User: The target is the chaperone modulatory protein CbpM: MTPVLIELTIEEFTQATDLSRDSLMQMVEEGILVPGQKSGQWRFQAQLVARARRASRLHRDLGIDWSGIALALELLDELEQTRRENRRLRQRLGRFLED
The starting antibody Fv, numbered sequentially along each chain, is: VH: EVQLVQSGAEVKKPGESLKISCKGSGYTSNHYSIGWVRQMPGKGLEWMGDISMYNLAIYYSEKFKVQVTISADKSISTAYLQWSSLKASDTAMYYCARTHPLGWSDDIYWGQGTLVTVSS VL: DIVMTQTPLSLSVTPGQPASISCRSSQSLLYYNGSNLLHWYLQKPGQSPQLLIYEGSNRFEGVPDRFSGSGSGTDFTLKISRVEAEDVGVYYCMQNSSNPRTFGQGTKVEIK

Predicted structure:
Amino acid sequence: MTPVLIELTIEEFTQATDLSRDSLMQMVEEGILVPGQKSGQWRFQAQLVARARRASRLHRDLGIDWSGIALALELLDELEQTRRENRRLRQRLGRFLED
Amino acid sequence: EVQLVQSGAEVKKPGESLKISCKGSGYTSNHYSIGWVRQMPGKGLEWMGDISMYNLAIYYSEKFKVQVTISADKSISTAYLQWSSLKASDTAMYYCARTHPLGWSDDIYWGQGTLVTVSS
Amino acid sequence: DIVMTQTPLSLSVTPGQPASISCRSSQSLLYYNGSNLLHWYLQKPGQSPQLLIYEGSNRFEGVPDRFSGSGSGTDFTLKISRVEAEDVGVYYCMQNSSNPRTFGQGTKVEIK
């Protein structure tokens, strides 16, 4: 099943994240957020809102620069993918071990 | 082993000041935050705010912004929650919780709670 | 603030019977990598909250497999396949997608 993806302009995205436009522009520049383009204007997938908020928390609470945050979020994406696969494998193994 | 130990129960009168503490141990780094959570008698949990133990950045929930002060002493891994003038409505259980800036729940630990009773 | 709504607010359950608790958020908690920033806690009588389920469906270490979480986006469910006496307490959903973190109202689970 393919969900309907909502796209936001930069104005809508800044409203949804409650973050400064300058911070969001930095996130795009560093590749933390990768918007699409439509008629020369950026369009952001709504699912990127939480990623922008995560980047903001790292910047605020740990003082990590944006390039470091870009790397950290890539590693966390890989970690979550690995954790999800690990859970799937354990669930399959548990079914065999139950009986 | 990660532990958060809170200061003991308090019985106070309206108008008095109070500062309660949350001391962490068992960590190898200070790259975390301590949040404060209120639970009024018979009620649910409310996030009040949090403080980074790395750079002391503070977030206050709007509801609590003018009601309490959050602070910390990094040298002893201790966060504080403080009232300048207690009200009877401040009677509640207060928990501290360790949070991760990434929001991963694997790294969430809670203190035992501090009961604050404010009565005339 | 993201509003978290739990239903029901109270359950009385015969031991060994299943229980189901719903949590609805006012905004999507779906992260772009497919995980959900929604977590379930149990607060047993006289104790601090303890984590049961993180990121929608993942059991925390040591949590019995009779606990399961499901759902995505705005609608989430915690299920207990067979309620035991030690499962009594108040269950909370919590989101950490936005500041402040917010909890549902809590669902009190009792044994009949």
All structures and binding changes here are computed predictions, not measurements.

Light-chain Tyr32 touches target Leu48 and hydrogen-bonds to Arg51 and Asp77. Does Y32S make the antibody bind better?

Model: Yes, predicted binding goes up. Serine keeps the hydrogen bond to target Arg51, while new contacts form elsewhere with target Arg53 and Arg60. The smaller side chain may let neighboring loops settle closer. This variant becomes the parent sequence.

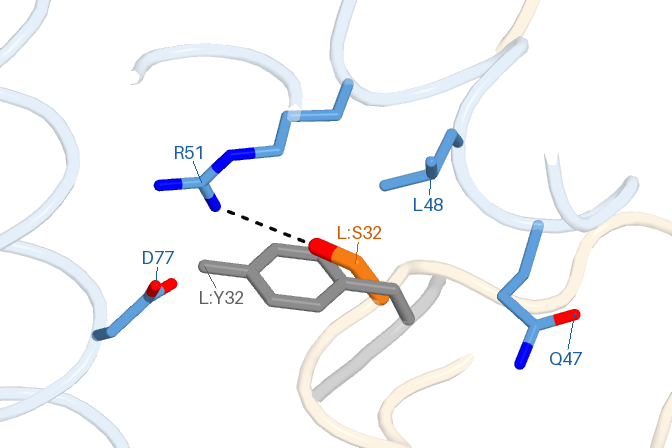
Light-chain Y32S, with the old side chain gray, the new one orange, and target Leu48, Arg51 and Asp77 blue. These views use one predicted model apiece and draw its polar contacts as dashes; a bond that most other predictions lack is treated as absent in the text.

User: Light-chain Ser32 now bonds to target Arg51. How should S32R rank against the parent sequence?

Model: Far below it in predicted binding, so serine stays. No reliable structure emerges to explain this, though repulsion from target Arg51 is plausible.

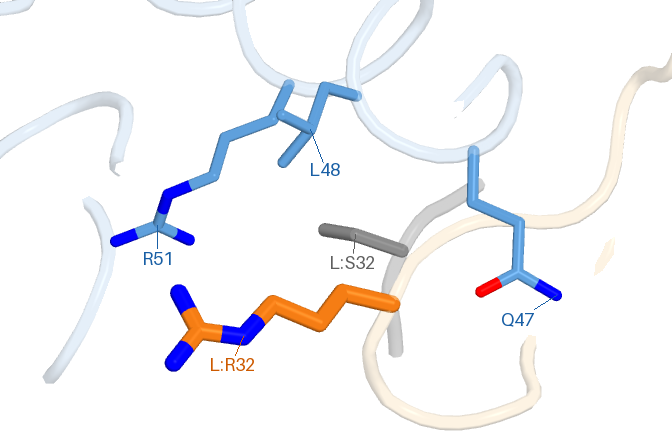
Light-chain S32R beside target Gln47, Leu48 and Arg51.

User: Heavy-chain Asn55 hydrogen-bonds to the target's Arg60 backbone and rests against Asp61. Does N55S sacrifice binding strength?

Model: No, predicted strength is preserved. Serine bonds to the backbone of target Arg60 and Asp61, so either small polar residue seems adequate. The parent sequence keeps asparagine.

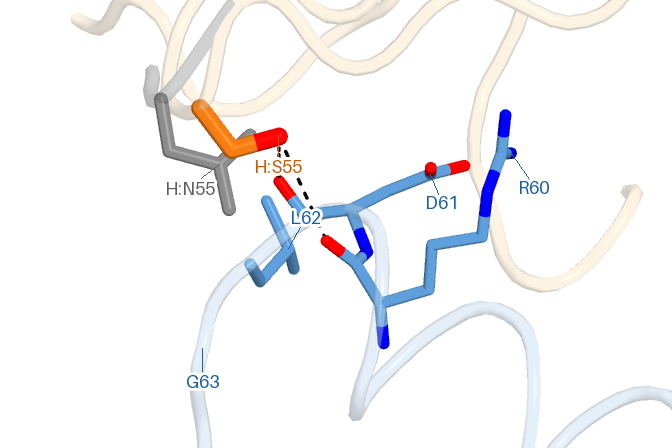
Heavy-chain N55S near target Arg60 and Asp61.

User: Light-chain Asn99 only grazes target Arg57 and Arg60. Suppose N99D is introduced: what happens to binding?

Model: It is predicted to improve greatly. Aspartate forms salt bridges with target Arg53 and Arg57, and heavy-chain Asp50 switches from target Arg60 to Arg57. Placing a negative charge against this positive patch probably explains the gain. N99D joins the parent sequence.

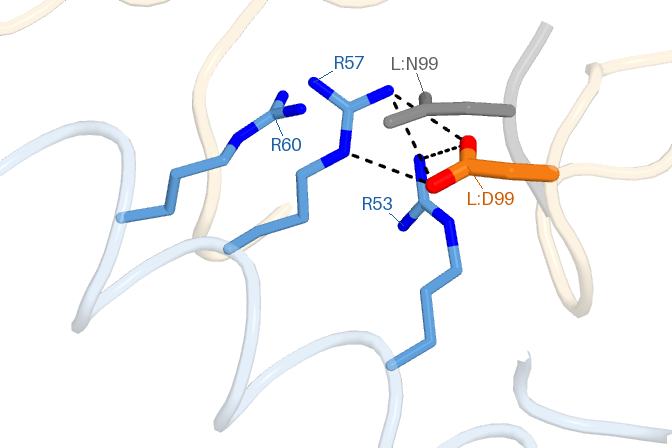
Light-chain N99D with target Arg53, Arg57 and Arg60.

User: Heavy-chain Ala57 lies against target Arg60. Does A57S improve binding?

Model: No, modelled binding stays about the same. Serine adds hydrogen bonds to target Arg60 and Asp61, but these may merely replace bonds to water. Alanine stays.

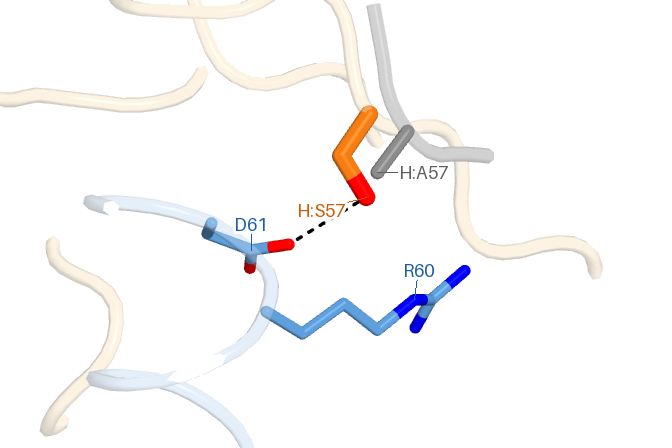
Heavy-chain A57S beside target Arg60 and Asp61.

User: Where does light-chain S32D rank, replacing the serine that bonds to target Arg51?

Model: Below the parent sequence in the predictions, so it is dropped. Aspartate makes a salt bridge with target Arg51 but also approaches the target's negative Asp77. Repulsion there may outweigh the attraction.

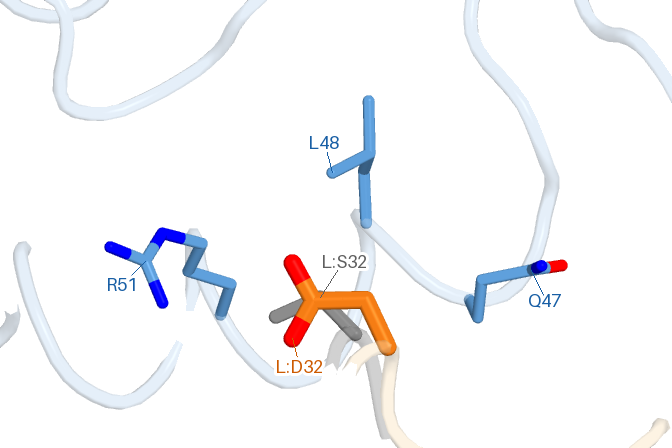
Light-chain S32D near target Gln47, Leu48 and Arg51.

User: Light-chain Ser35 hydrogen-bonds to target Arg84. Does S35T cost any strength?

Model: No, computed strength holds. Threonine makes the same bond, and its extra methyl group apparently adds little. The parent sequence is unchanged.

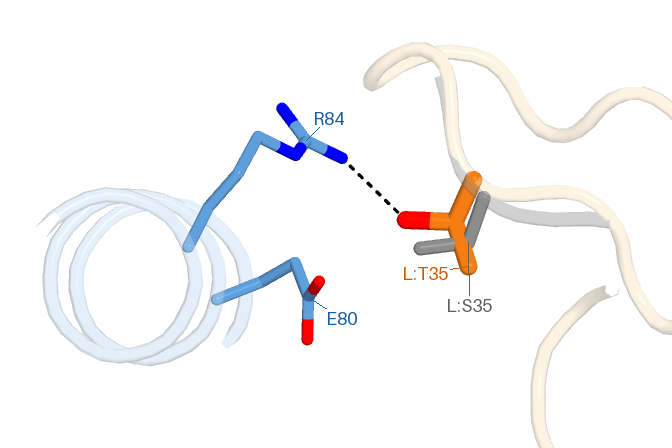
Light-chain S35T with target Glu80 and Arg84.

User: Light-chain Ser97 brushes target Val49, Ala50 and Arg53. What would S97D do?

Model: Binding is expected to weaken, so serine stays. Aspartate contacts target Ala50 and pairs with Arg53, but heavy-chain Asp50 loses its salt bridge to target Arg57, and light-chain Asp99 no longer nestles against target Arg53. A larger residue here may disturb the surrounding charge network.

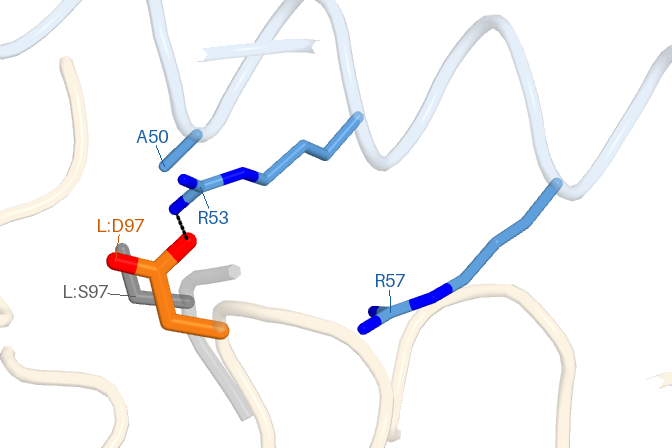
Light-chain S97D beside target Ala50, Arg53 and Arg57.

User: Light-chain Asn33 hydrogen-bonds to target Asp77 and, through its own backbone, to target Arg84. Does N33D bind better?

Model: No, predicted binding is about the same, and the mutation is not kept. The backbone bond survives, while aspartate loses target Asp77 and sits near the target's like-charged Glu80. The contacts do not explain why this is tolerated.

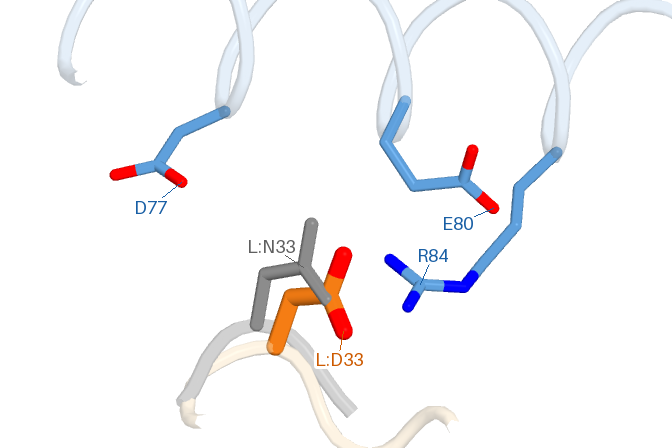
Light-chain N33D near target Asp77, Glu80 and Arg84.

User: Heavy-chain Tyr59 leans on target Arg57. How does Y59W rank?

Model: Level with the parent sequence in computed binding. Tryptophan lies against target Arg60 instead, probably an even trade between arginine contacts. Tyrosine stays.

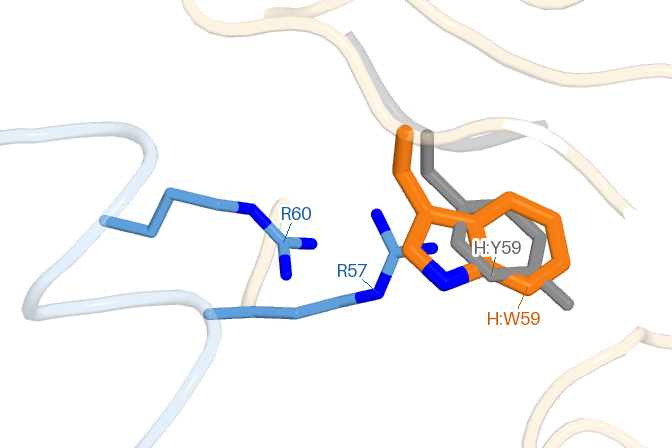
Heavy-chain Y59W with target Arg57 and Arg60.

User: Heavy-chain Leu102 sits against target Leu58 and Leu76. Does L102F give up binding strength?

Model: No, modelled strength is maintained. Phenylalanine touches the same leucines and adds a backbone hydrogen bond to target Arg54. Either hydrophobic side chain seems to suit this patch, and the parent sequence keeps leucine.

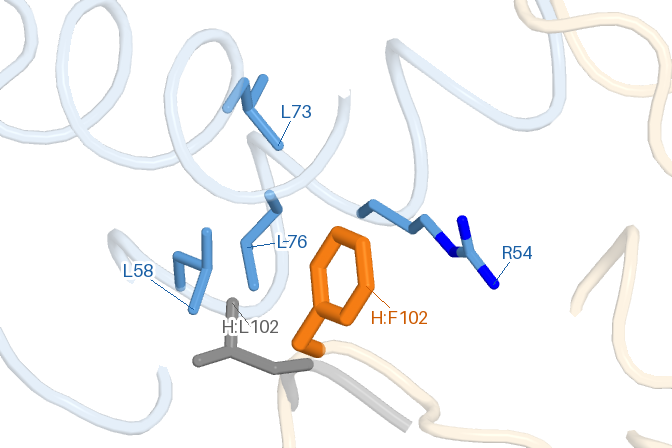
Heavy-chain L102F among target Arg54, Leu58, Leu73 and Leu76.

User: Light-chain Leu30 hardly reaches target Gln47. Suppose L30E is made: what follows?

Model: Little change in binding is predicted. Glutamate makes fuller contact with target Gln47 but finds no salt-bridge partner, which may be why it adds so little. It is not carried forward.

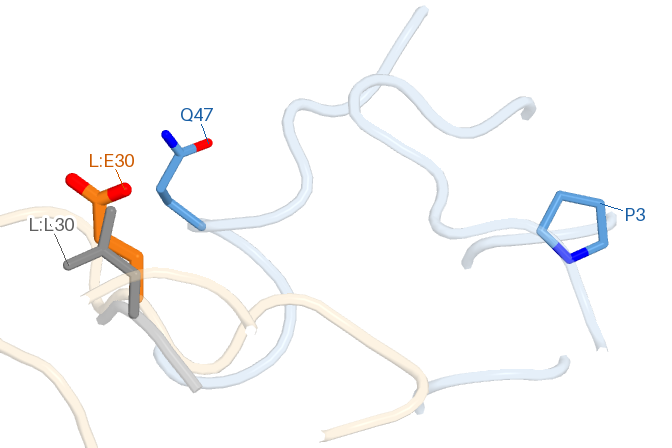
Light-chain L30E beside target Pro3 and Gln47.

User: Heavy-chain Pro101 contacts target Arg57, Leu58 and Leu62. Does P101I strengthen binding?

Model: Yes, predicted binding rises. Isoleucine rests on target Asp61 and Leu62, and heavy-chain Trp104 gains a hydrogen bond to target Glu80, although some packing elsewhere is lost. Replacing rigid proline may let the loop fit better while keeping a hydrophobic contact. P101I enters the parent sequence.

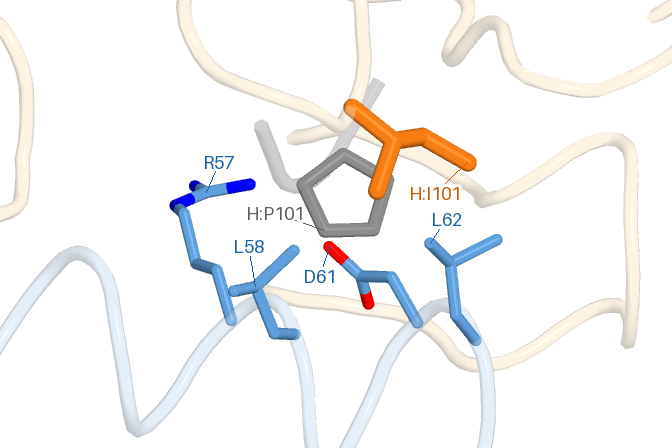
Heavy-chain P101I with target Arg57, Leu58, Asp61 and Leu62.

User: In this parent sequence, light-chain Ser32 still bonds to target Arg51. How does S32R rank here?

Model: Below the parent sequence in modelled binding. Arginine forms a salt bridge with target Asp77 but lies close to the target's positive Arg51. This mirrors the aspartate variant, suggesting that either charge meets a repelling neighbor. Serine stays.

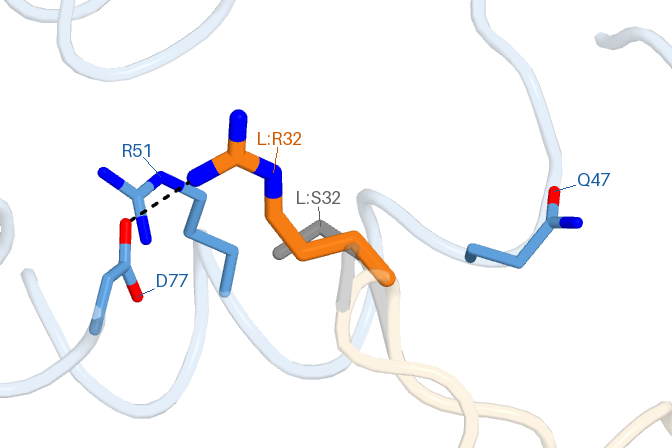
Light-chain S32R near target Gln47, Arg51 and Asp77.

User: Light-chain Ser97 still only skims target Val49, Ala50 and Arg53. Does S97I sacrifice strength?

Model: Yes, predicted strength falls sharply, so it is dropped. Isoleucine presses on target Ala50, heavy-chain Asp50 shifts from target Arg57 to Arg60, and light-chain Ser32 loses its bond to target Arg51. As with aspartate here, added bulk probably displaces useful contacts.

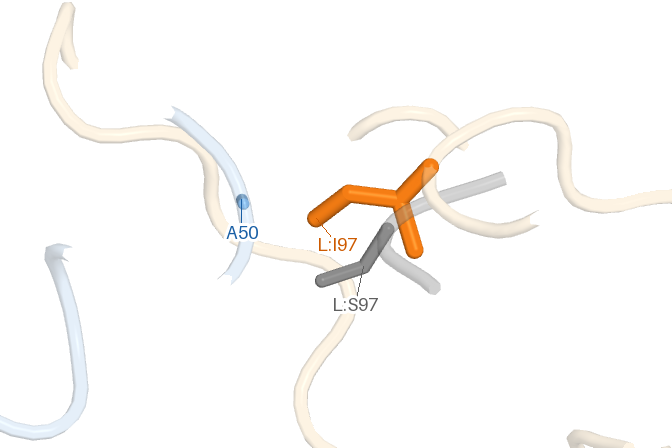
Light-chain S97I beside target Ala50.

User: Heavy-chain Trp104 lies across target Leu76, Glu80 and Arg83, hydrogen-bonding to the glutamate. What would happen with W104R?

Model: Binding would be expected to weaken. Arginine loses those contacts and brings a positive charge near target Arg83. Lost aromatic packing and repulsion probably both contribute, and tryptophan stays.

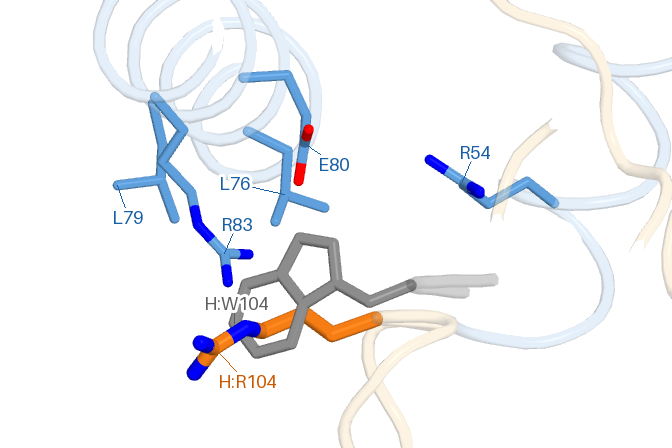
Heavy-chain W104R with target Leu76, Glu80 and Arg83.

User: Which variant is best overall?

Model: The one combining light-chain Y32S+N99D with heavy-chain P101I. It is predicted to bind far better than the start, with a confidently modelled interface. Its sequence is: VH: EVQLVQSGAEVKKPGESLKISCKGSGYTSNHYSIGWVRQMPGKGLEWMGDISMYNLAIYYSEKFKVQVTISADKSISTAYLQWSSLKASDTAMYYCARTHILGWSDDIYWGQGTLVTVSS VL: DIVMTQTPLSLSVTPGQPASISCRSSQSLLYSNGSNLLHWYLQKPGQSPQLLIYEGSNRFEGVPDRFSGSGSGTDFTLKISRVEAEDVGVYYCMQNSSDPRTFGQGTKVEIK

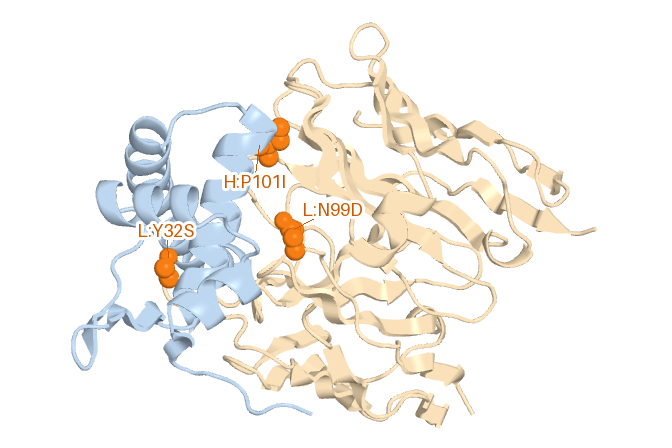
The final complex, with the target pale blue, the antibody pale orange, and side chains that differ from the start as orange spheres.

User: What does this target want from a binder?

Model: The predictions favor an acidic residue at light-chain 99, facing target Arg53 and Arg57, supported by heavy-chain Asp50. They also favor a hydrophobic heavy-chain loop: isoleucine at 101 against target Leu62, leucine or phenylalanine at 102 against target Leu76, and tryptophan at 104 across target Leu76, Glu80 and Arg83. At heavy-chain 55, either asparagine or serine can bond to the target backbone.

Small, neutral serine fares best among the residues tried at light-chain 32 and 97. The predictions disfavor bulk or either charge at light-chain 32, larger side chains at light-chain 97, and arginine at heavy-chain 104. A new salt bridge alone does not ensure a predicted gain, since nearby charges and displaced contacts appear to matter too.